Designing a nanobody against a bacterial ABM domain-containing protein

Target sequence: MEERITIACYKPKSGKAEALRQLMKTHLPTLKEQKLVTERASIMMEAKDGTILEVFEWKSQAAIDQAHSNPAVLKMWEKFGEVCEYIPIGKVEEAADLFSGFTPFI

Starting nanobody: QVQLVESGGALVQPGGSLRLSCAASGFPLSRGWTRWYRQAPGKEREWVAGMSDRRGSTSYEDSVKGRFTISRDDARNTVYLQMNSLKPEDTAVYYCNVFGNTFYWGQGTQVTVSS

Predicted structure:
Amino acid sequence: MEERITIACYKPKSGKAEALRQLMKTHLPTLKEQKLVTERASIMMEAKDGTILEVFEWKSQAAIDQAHSNPAVLKMWEKFGEVCEYIPIGKVEEAADLFSGFTPFI
Amino acid sequence: QVQLVESGGALVQPGGSLRLSCAASGFPLSRGWTRWYRQAPGKEREWVAGMSDRRGSTSYEDSVKGRFTISRDDARNTVYLQMNSLKPEDTAVYYCNVFGNTFYWGQGTQVTVSS
Repeated sequence: MEERITIACYKPKSGKAEALRQLMKTHLPTLKEQKLVTERASIMMEAKDGTILEVFEWKSQAAIDQAHSNPAVLKMWEKFGEVCEYIPIGKVEEAADLFSGFTPFI
Repeated sequence: QVQLVESGGALVQPGGSLRLSCAASGFPLSRGWTRWYRQAPGKEREWVAGMSDRRGSTSYEDSVKGRFTISRDDARNTVYLQMNSLKPEDTAVYYCNVFGNTFYWGQGTQVTVSS
């Protein structure tokens, strides 16, 4: 199986939560346009501290590598860097619960 | 704090070679995605070459393929850009970049290719 599922966690910088929410709307569409992800629907959710979690499926490890050299993707990710930091899922408070619950993100 | 310090920029003649270095402190380069960017006068900064995290996979922008080589010395926490067959259009400020938990940038080193 070549596909790779990623759980990405985006912790907004102070005062940047709404900017992050708007950027999240562009993430999967940009990756799809660049043919880097599968057709599997992503799941996005919000932690109580405003961290956005995104579960999505890359076509392969090679697609992940290609994203890091793709100009459109890099330009998008630089915008994310202005509004959030990437944190491990283990740093999300809800991840310590037996059954992690989150608010759906549309 | 994470610091990236580029060095090795110089004036060279067309057809010449140059090696740039980027020494990193505060972040292990093997844990992030390391890149070289360049910015020519009046142009937007553009990606040139990249290297993945622990796997060390490399990639290059089309105009530099076969001429430029990115490499990394994990023990010295330093990434290099070997530039061969330099052309006037390679003239730019070259920036080291690391994608870790955010983007880290160096201050740049000037490369000028002129006769």

The target site spans helical residues from Q61 to G81, a strand carrying C84, E85 and Y86, and K13 in a loop. At the start, the binder's CDR1 meets target D65 and H68, CDR2 reaches Q61 and D65, and CDR3 lies along H68, W77, E78 and Y86.

All structures and binding effects here are computed, not measured. Numbering is sequential along each chain, not by an antibody scheme. Mutations are always in the binder, and each mutant is compared with the baseline, the best design so far.

Q: What does R35W+N101G do?

A: Predicted binding is weaker. Originally, R35 in CDR1 hydrogen-bonds to target H68, and N101 in CDR3 pairs backbones with target Y86. The mutant cannot be placed reliably, so the cause is unclear.

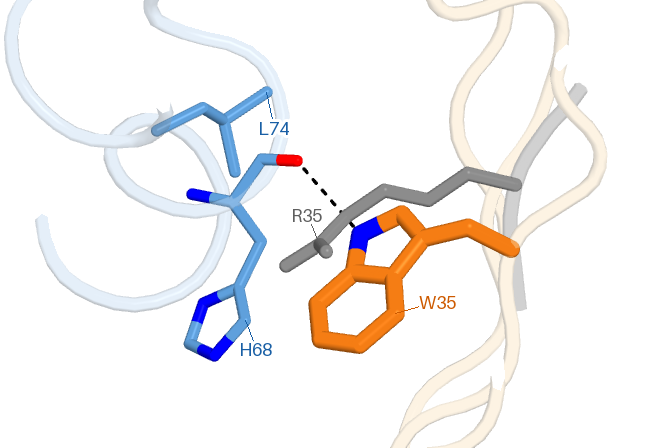
R35W near target H68 and L74, with the old side chain gray, the new one orange and target residues blue. Only one of the repeated predictions is pictured each time, with dashes for its possible hydrogen bonds; a bond that most other predictions lack is treated as absent in the text.

Q: How does R35W+S57L+T58R fare?

A: It is predicted to improve binding and becomes the baseline. W35 keeps the hydrogen bond to target H68's backbone and lays its ring against H68 and L74. In CDR2, L57 rests against target D65, which serine only grazed, while position 58 stays out of contact. The added packing plausibly outweighs binder F99 losing target H68 and W77.

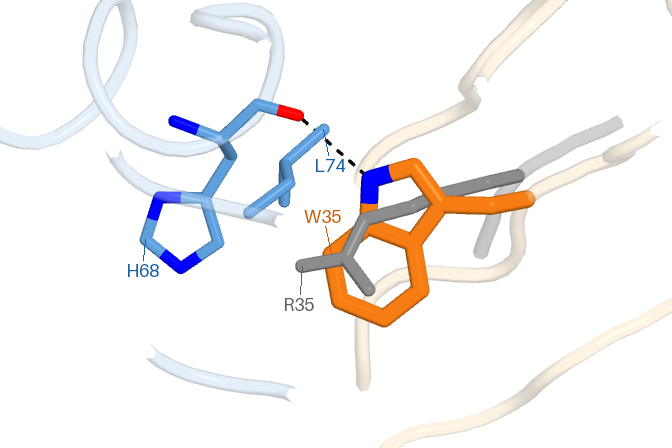
R35W with target H68 and L74.

Q: What about F99T+T102I+F103S in CDR3?

A: Predicted binding is much weaker, with no dependable pose. F99 and F103 lay against target Y86 and W77 respectively, while T102 was peripheral. Small polar side chains probably cannot cover those aromatic surfaces.

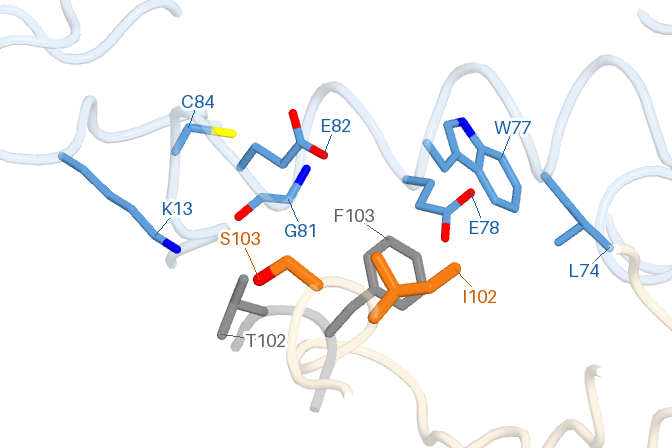
F103S and T102I, overlaid on the earlier pose, near target K13, W77, E78 and G81.

Q: What happens with G100S+T102N+F103M?

A: Predicted binding is stronger, and all three mutations carry forward. N102 gains a hydrogen bond to target K13. Flexible M103 spreads over target W77, E78 and G81, where phenylalanine met only W77. Either change could help; position 100 makes no lasting contact before or after.

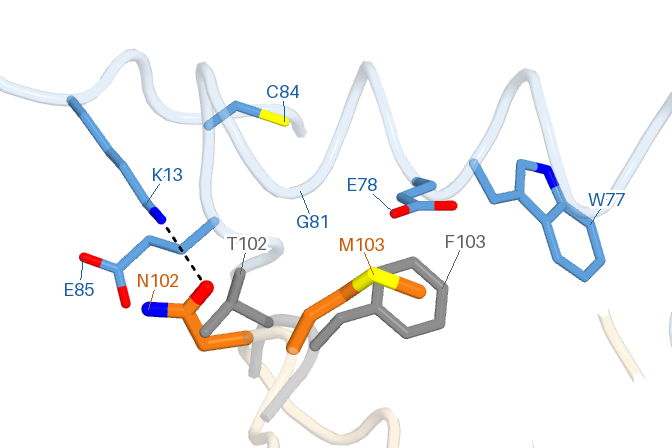
F103M and T102N with target K13, W77, E78 and G81.

Q: How does W35L+S59G+N101S compare?

A: It is predicted to be strongly deleterious. L35 only skims target H68 and L74 and lacks tryptophan's hydrogen-bonding NH, a likely cause. In CDR2, G59 gives up a faint contact with target S69. S101 preserves asparagine's bonds to target E85 and Y86, though N102 loses target K13.

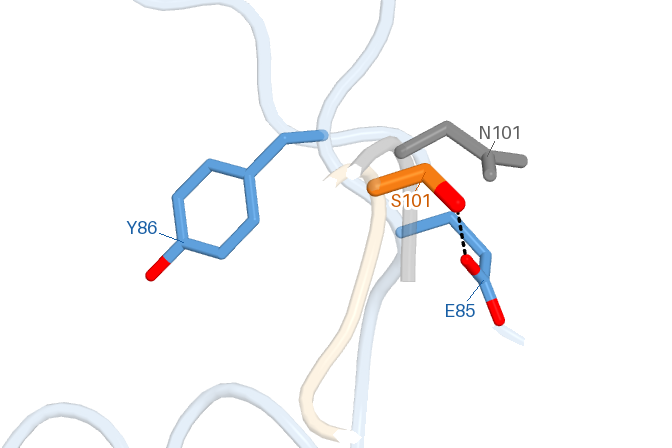
N101S with target E85 and Y86.

Q: What is the effect of R55I+S59T in CDR2?

A: It is predicted to impair binding greatly. Uncharged isoleucine cannot keep R55's salt bridge to target D65, and binder W33, N101 and M103 also lose contacts. T59 settles against target S69 and binder R54 takes up a bridge to D65, apparently without compensating.

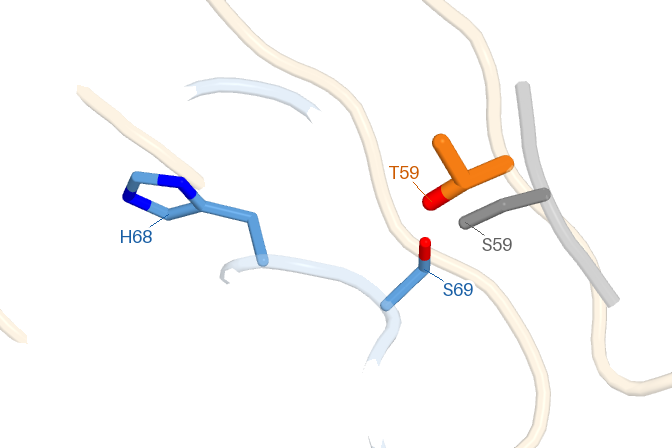
S59T with target H68 and S69.

Q: And R55K+L57I+N102L?

A: This mutant is predicted to bind more weakly. Lysine keeps the charge but loses the bridge to target D65, suggesting that arginine's reach and forked tip matter. I57 loosens its contact with D65, and L102 trades the bond to target K13 for packing against target E85.

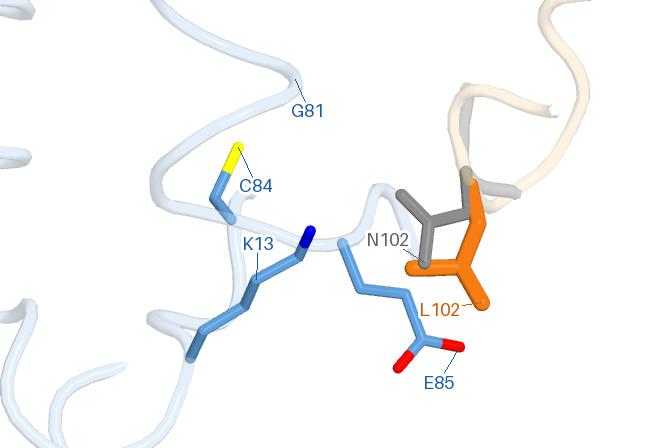
N102L with target K13, G81, C84 and E85.

Q: What does F99M+N101G do?

A: It is predicted to be beneficial and becomes the baseline. M99 lies against target Y86 as phenylalanine did, and G101 retains the backbone pairing with it. Hydrogen bonds from binder 101 to target E85 and from N102 to target K13 disappear, so the contacts do not explain the gain. N101G also appeared in the first mutant, showing why a mutation cannot be judged by one combination.

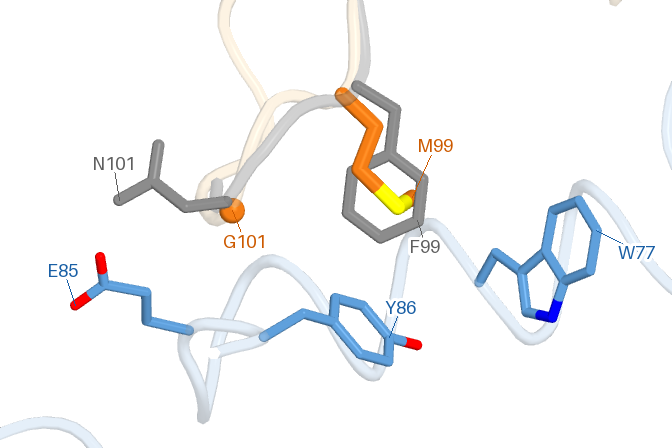
N101G and F99M with target W77, E85 and Y86.

Q: How does L29V+R54D fare?

A: Predicted binding is far weaker. Neither position, in CDR1 and CDR2 respectively, holds the target before or after, yet R55's bridge to target D65 breaks. An aspartate next door may divert R55 or repel D65.

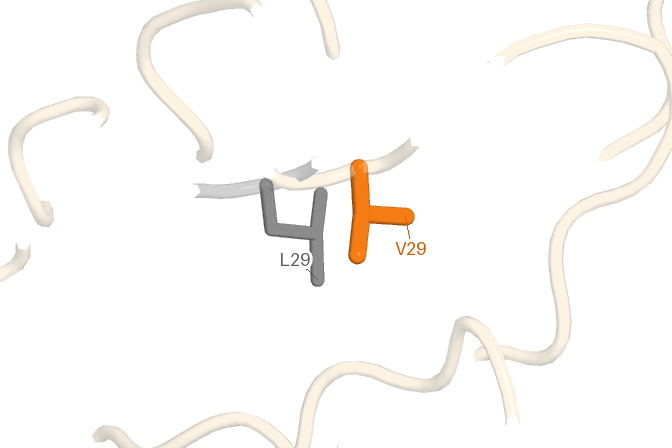
L29V, with no target residue close enough to draw.

Q: What about L57I+S59A+M99F?

A: It is predicted to be deleterious. I57 still meets target D65, A59 brushes target S69 as serine did, and F99 covers target Y86. These essentially unchanged contacts leave the decline unexplained.

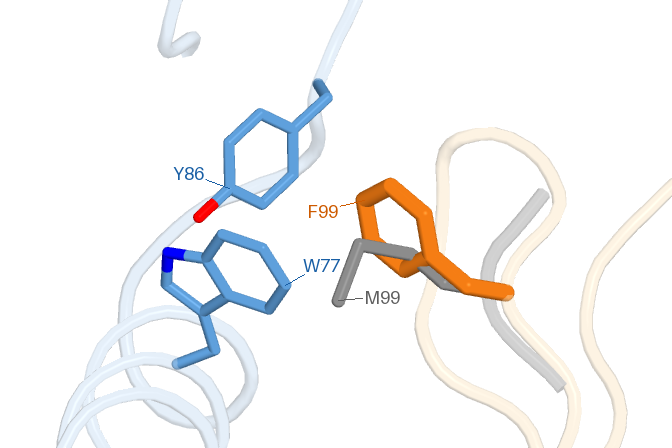
M99F with target W77 and Y86.

Q: What happens with P28A+L29V+R54D?

A: The mutant is predicted to bind more weakly. None of these positions has a steady partner, but R55 and W33 both lose target D65, and M103 loses target E78. The broken salt bridge again suggests an indirect effect, although R54D is never tested apart from L29V.

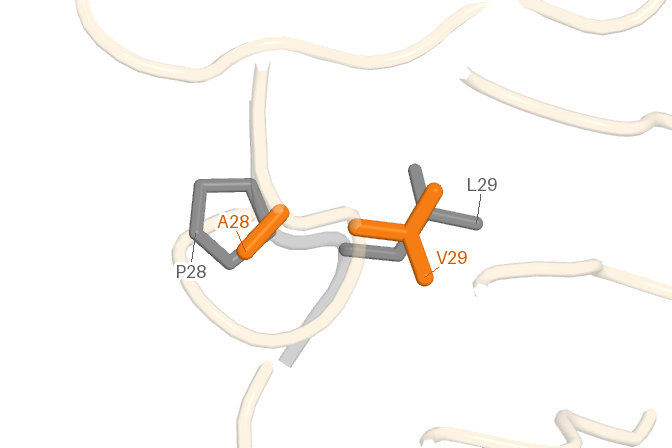
P28A and L29V, with the old binder overlaid on the new pose and no target residue near enough to draw.

Q: How does R55M+S59N compare?

A: Predicted binding is weaker. N59 sits closer against target S69, but methionine, long and uncharged, forfeits the bridge to target D65. That loss probably dominates.

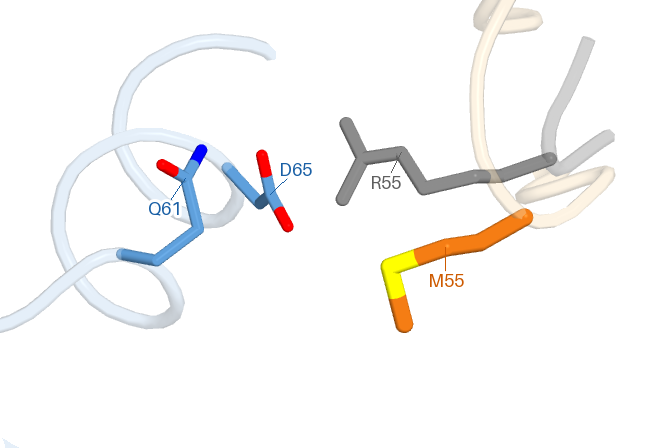
R55M with target Q61 and D65.

Q: What is the effect of W35Y+R55I+G101S?

A: It is predicted to impair binding severely, and no reliable pose emerges. The mutations alter the binder's partners for target H68 and L74, D65, and Y86 all at once, so tyrosine's suitability cannot be judged separately.

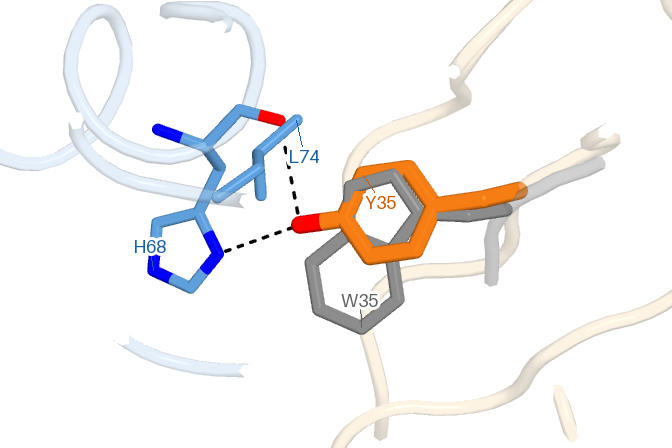
W35Y with target H68 and L74.

Q: And W33Q+M103H?

A: Predicted binding is much weaker, and the placement is uncertain. W33 in CDR1 covered target D65 and H68, while M103 covered target E78 and G81. More polar replacements may make poorer packing surfaces.

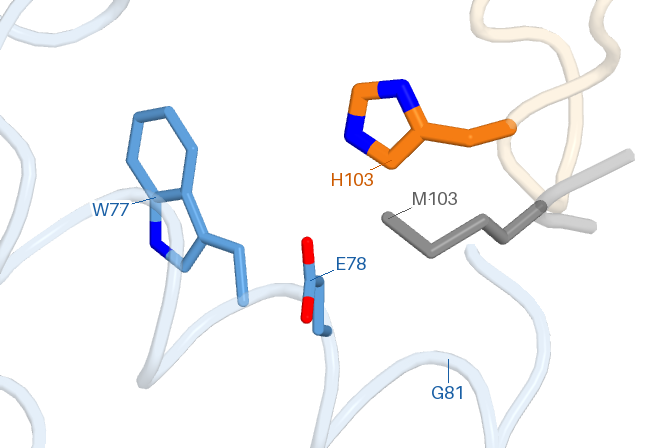
M103H with target W77, E78 and G81.

Q: What does L57E+G101N do?

A: It is predicted to be strongly deleterious. E57 loses leucine's contact with target D65, plausibly through repulsion between the acids. N101 keeps the backbone bond to target Y86, but CDR3 contacts shift, gaining target W77 and K13 while losing E85 and E78.

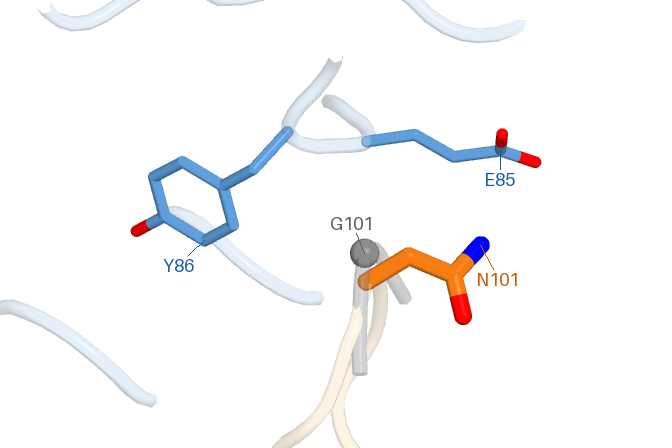
G101N with target E85 and Y86.

Q: How does L57Y+S59T+G101Q fare?

A: It is predicted to bind far more weakly. Y57 still meets target D65, T59 leans on target S69, and Q101 stays paired with target Y86. M99 gains target W77 while N102 leaves target E85. Bulkier residues may disturb the fit, but the contacts hardly explain so large a drop.

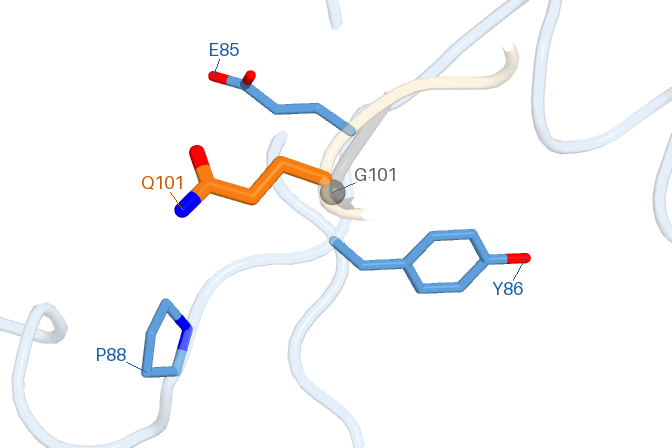
G101Q with target E85, Y86 and P88.

Q: What about W35A+L57H?

A: Predicted binding is far weaker, with no trustworthy pose. Alanine removes the ring that covered and hydrogen-bonded to target H68, probably leaving a gap. Histidine also replaces the hydrophobic contact at target D65.

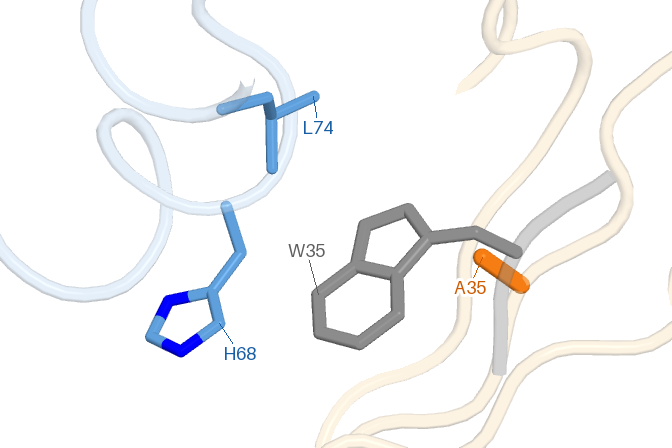
W35A with target H68 and L74.

Q: What happens with S59N+G101V?

A: It is predicted to impair binding greatly. V101 loses the backbone bond to target Y86 and only grazes the strand, perhaps because its branched side chain crowds the pairing. Framework R45 also loses a salt bridge to target E78, while N59 and M99 gain packing against target S69 and W77 respectively.

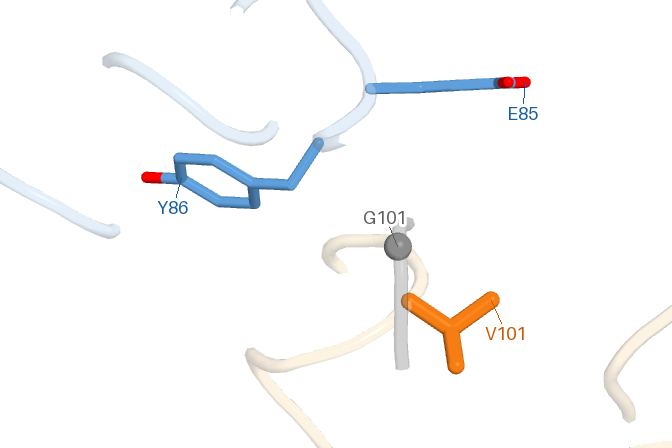
G101V with target E85 and Y86.

Q: How does W33N+G101W compare?

A: This mutant is predicted to bind much more weakly and cannot be positioned with confidence. It removes a broad ring from target D65 and H68 and adds one beside target Y86; either could be responsible.

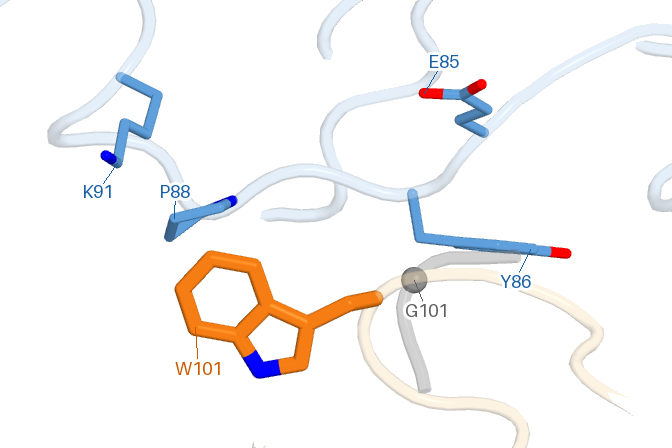
G101W with target E85, Y86, P88 and K91.

The best design is the baseline reached with F99M+N101G, carrying R35W+S57L+T58R+F99M+G100S+N101G+T102N+F103M overall. Its predicted binding is much stronger than the starting nanobody's, and its modelled interface is confident.

Final sequence: QVQLVESGGALVQPGGSLRLSCAASGFPLSRGWTWWYRQAPGKEREWVAGMSDRRGLRSYEDSVKGRFTISRDDARNTVYLQMNSLKPEDTAVYYCNVMSGNMYWGQGTQVTVSS

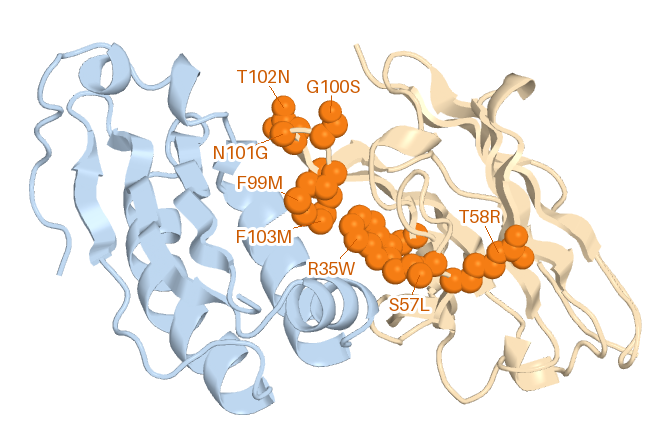
The final complex, with the target pale blue, the binder pale orange and side chains that differ from the start as orange spheres.

What does this target want? With the caveat that no mutation was tested alone, the predictions favor broad rings on its helical face: binder W33 over target D65 and H68, and W35 over H68 and L74, donating a hydrogen bond to H68's backbone. Beside target D65, they favor arginine at binder 55 for the salt bridge and leucine at 57 for packing.

In CDR3, they favor methionine at 99 against target Y86 and at 103 against target E78 and G81, glycine at 101 pairing backbones with Y86, and N102 beside target E85. The framework, never mutated, adds W47 against target S69 and L74, and R45 and W105 at target E78.

The predictions argue against shrinking W33 or W35, replacing R55 even with lysine, placing acids at binder 54 or 57, putting polar residues at 99 or 103, and adding bulk at 101. Extra packing against target S69 from position 59 never accompanies a predicted improvement.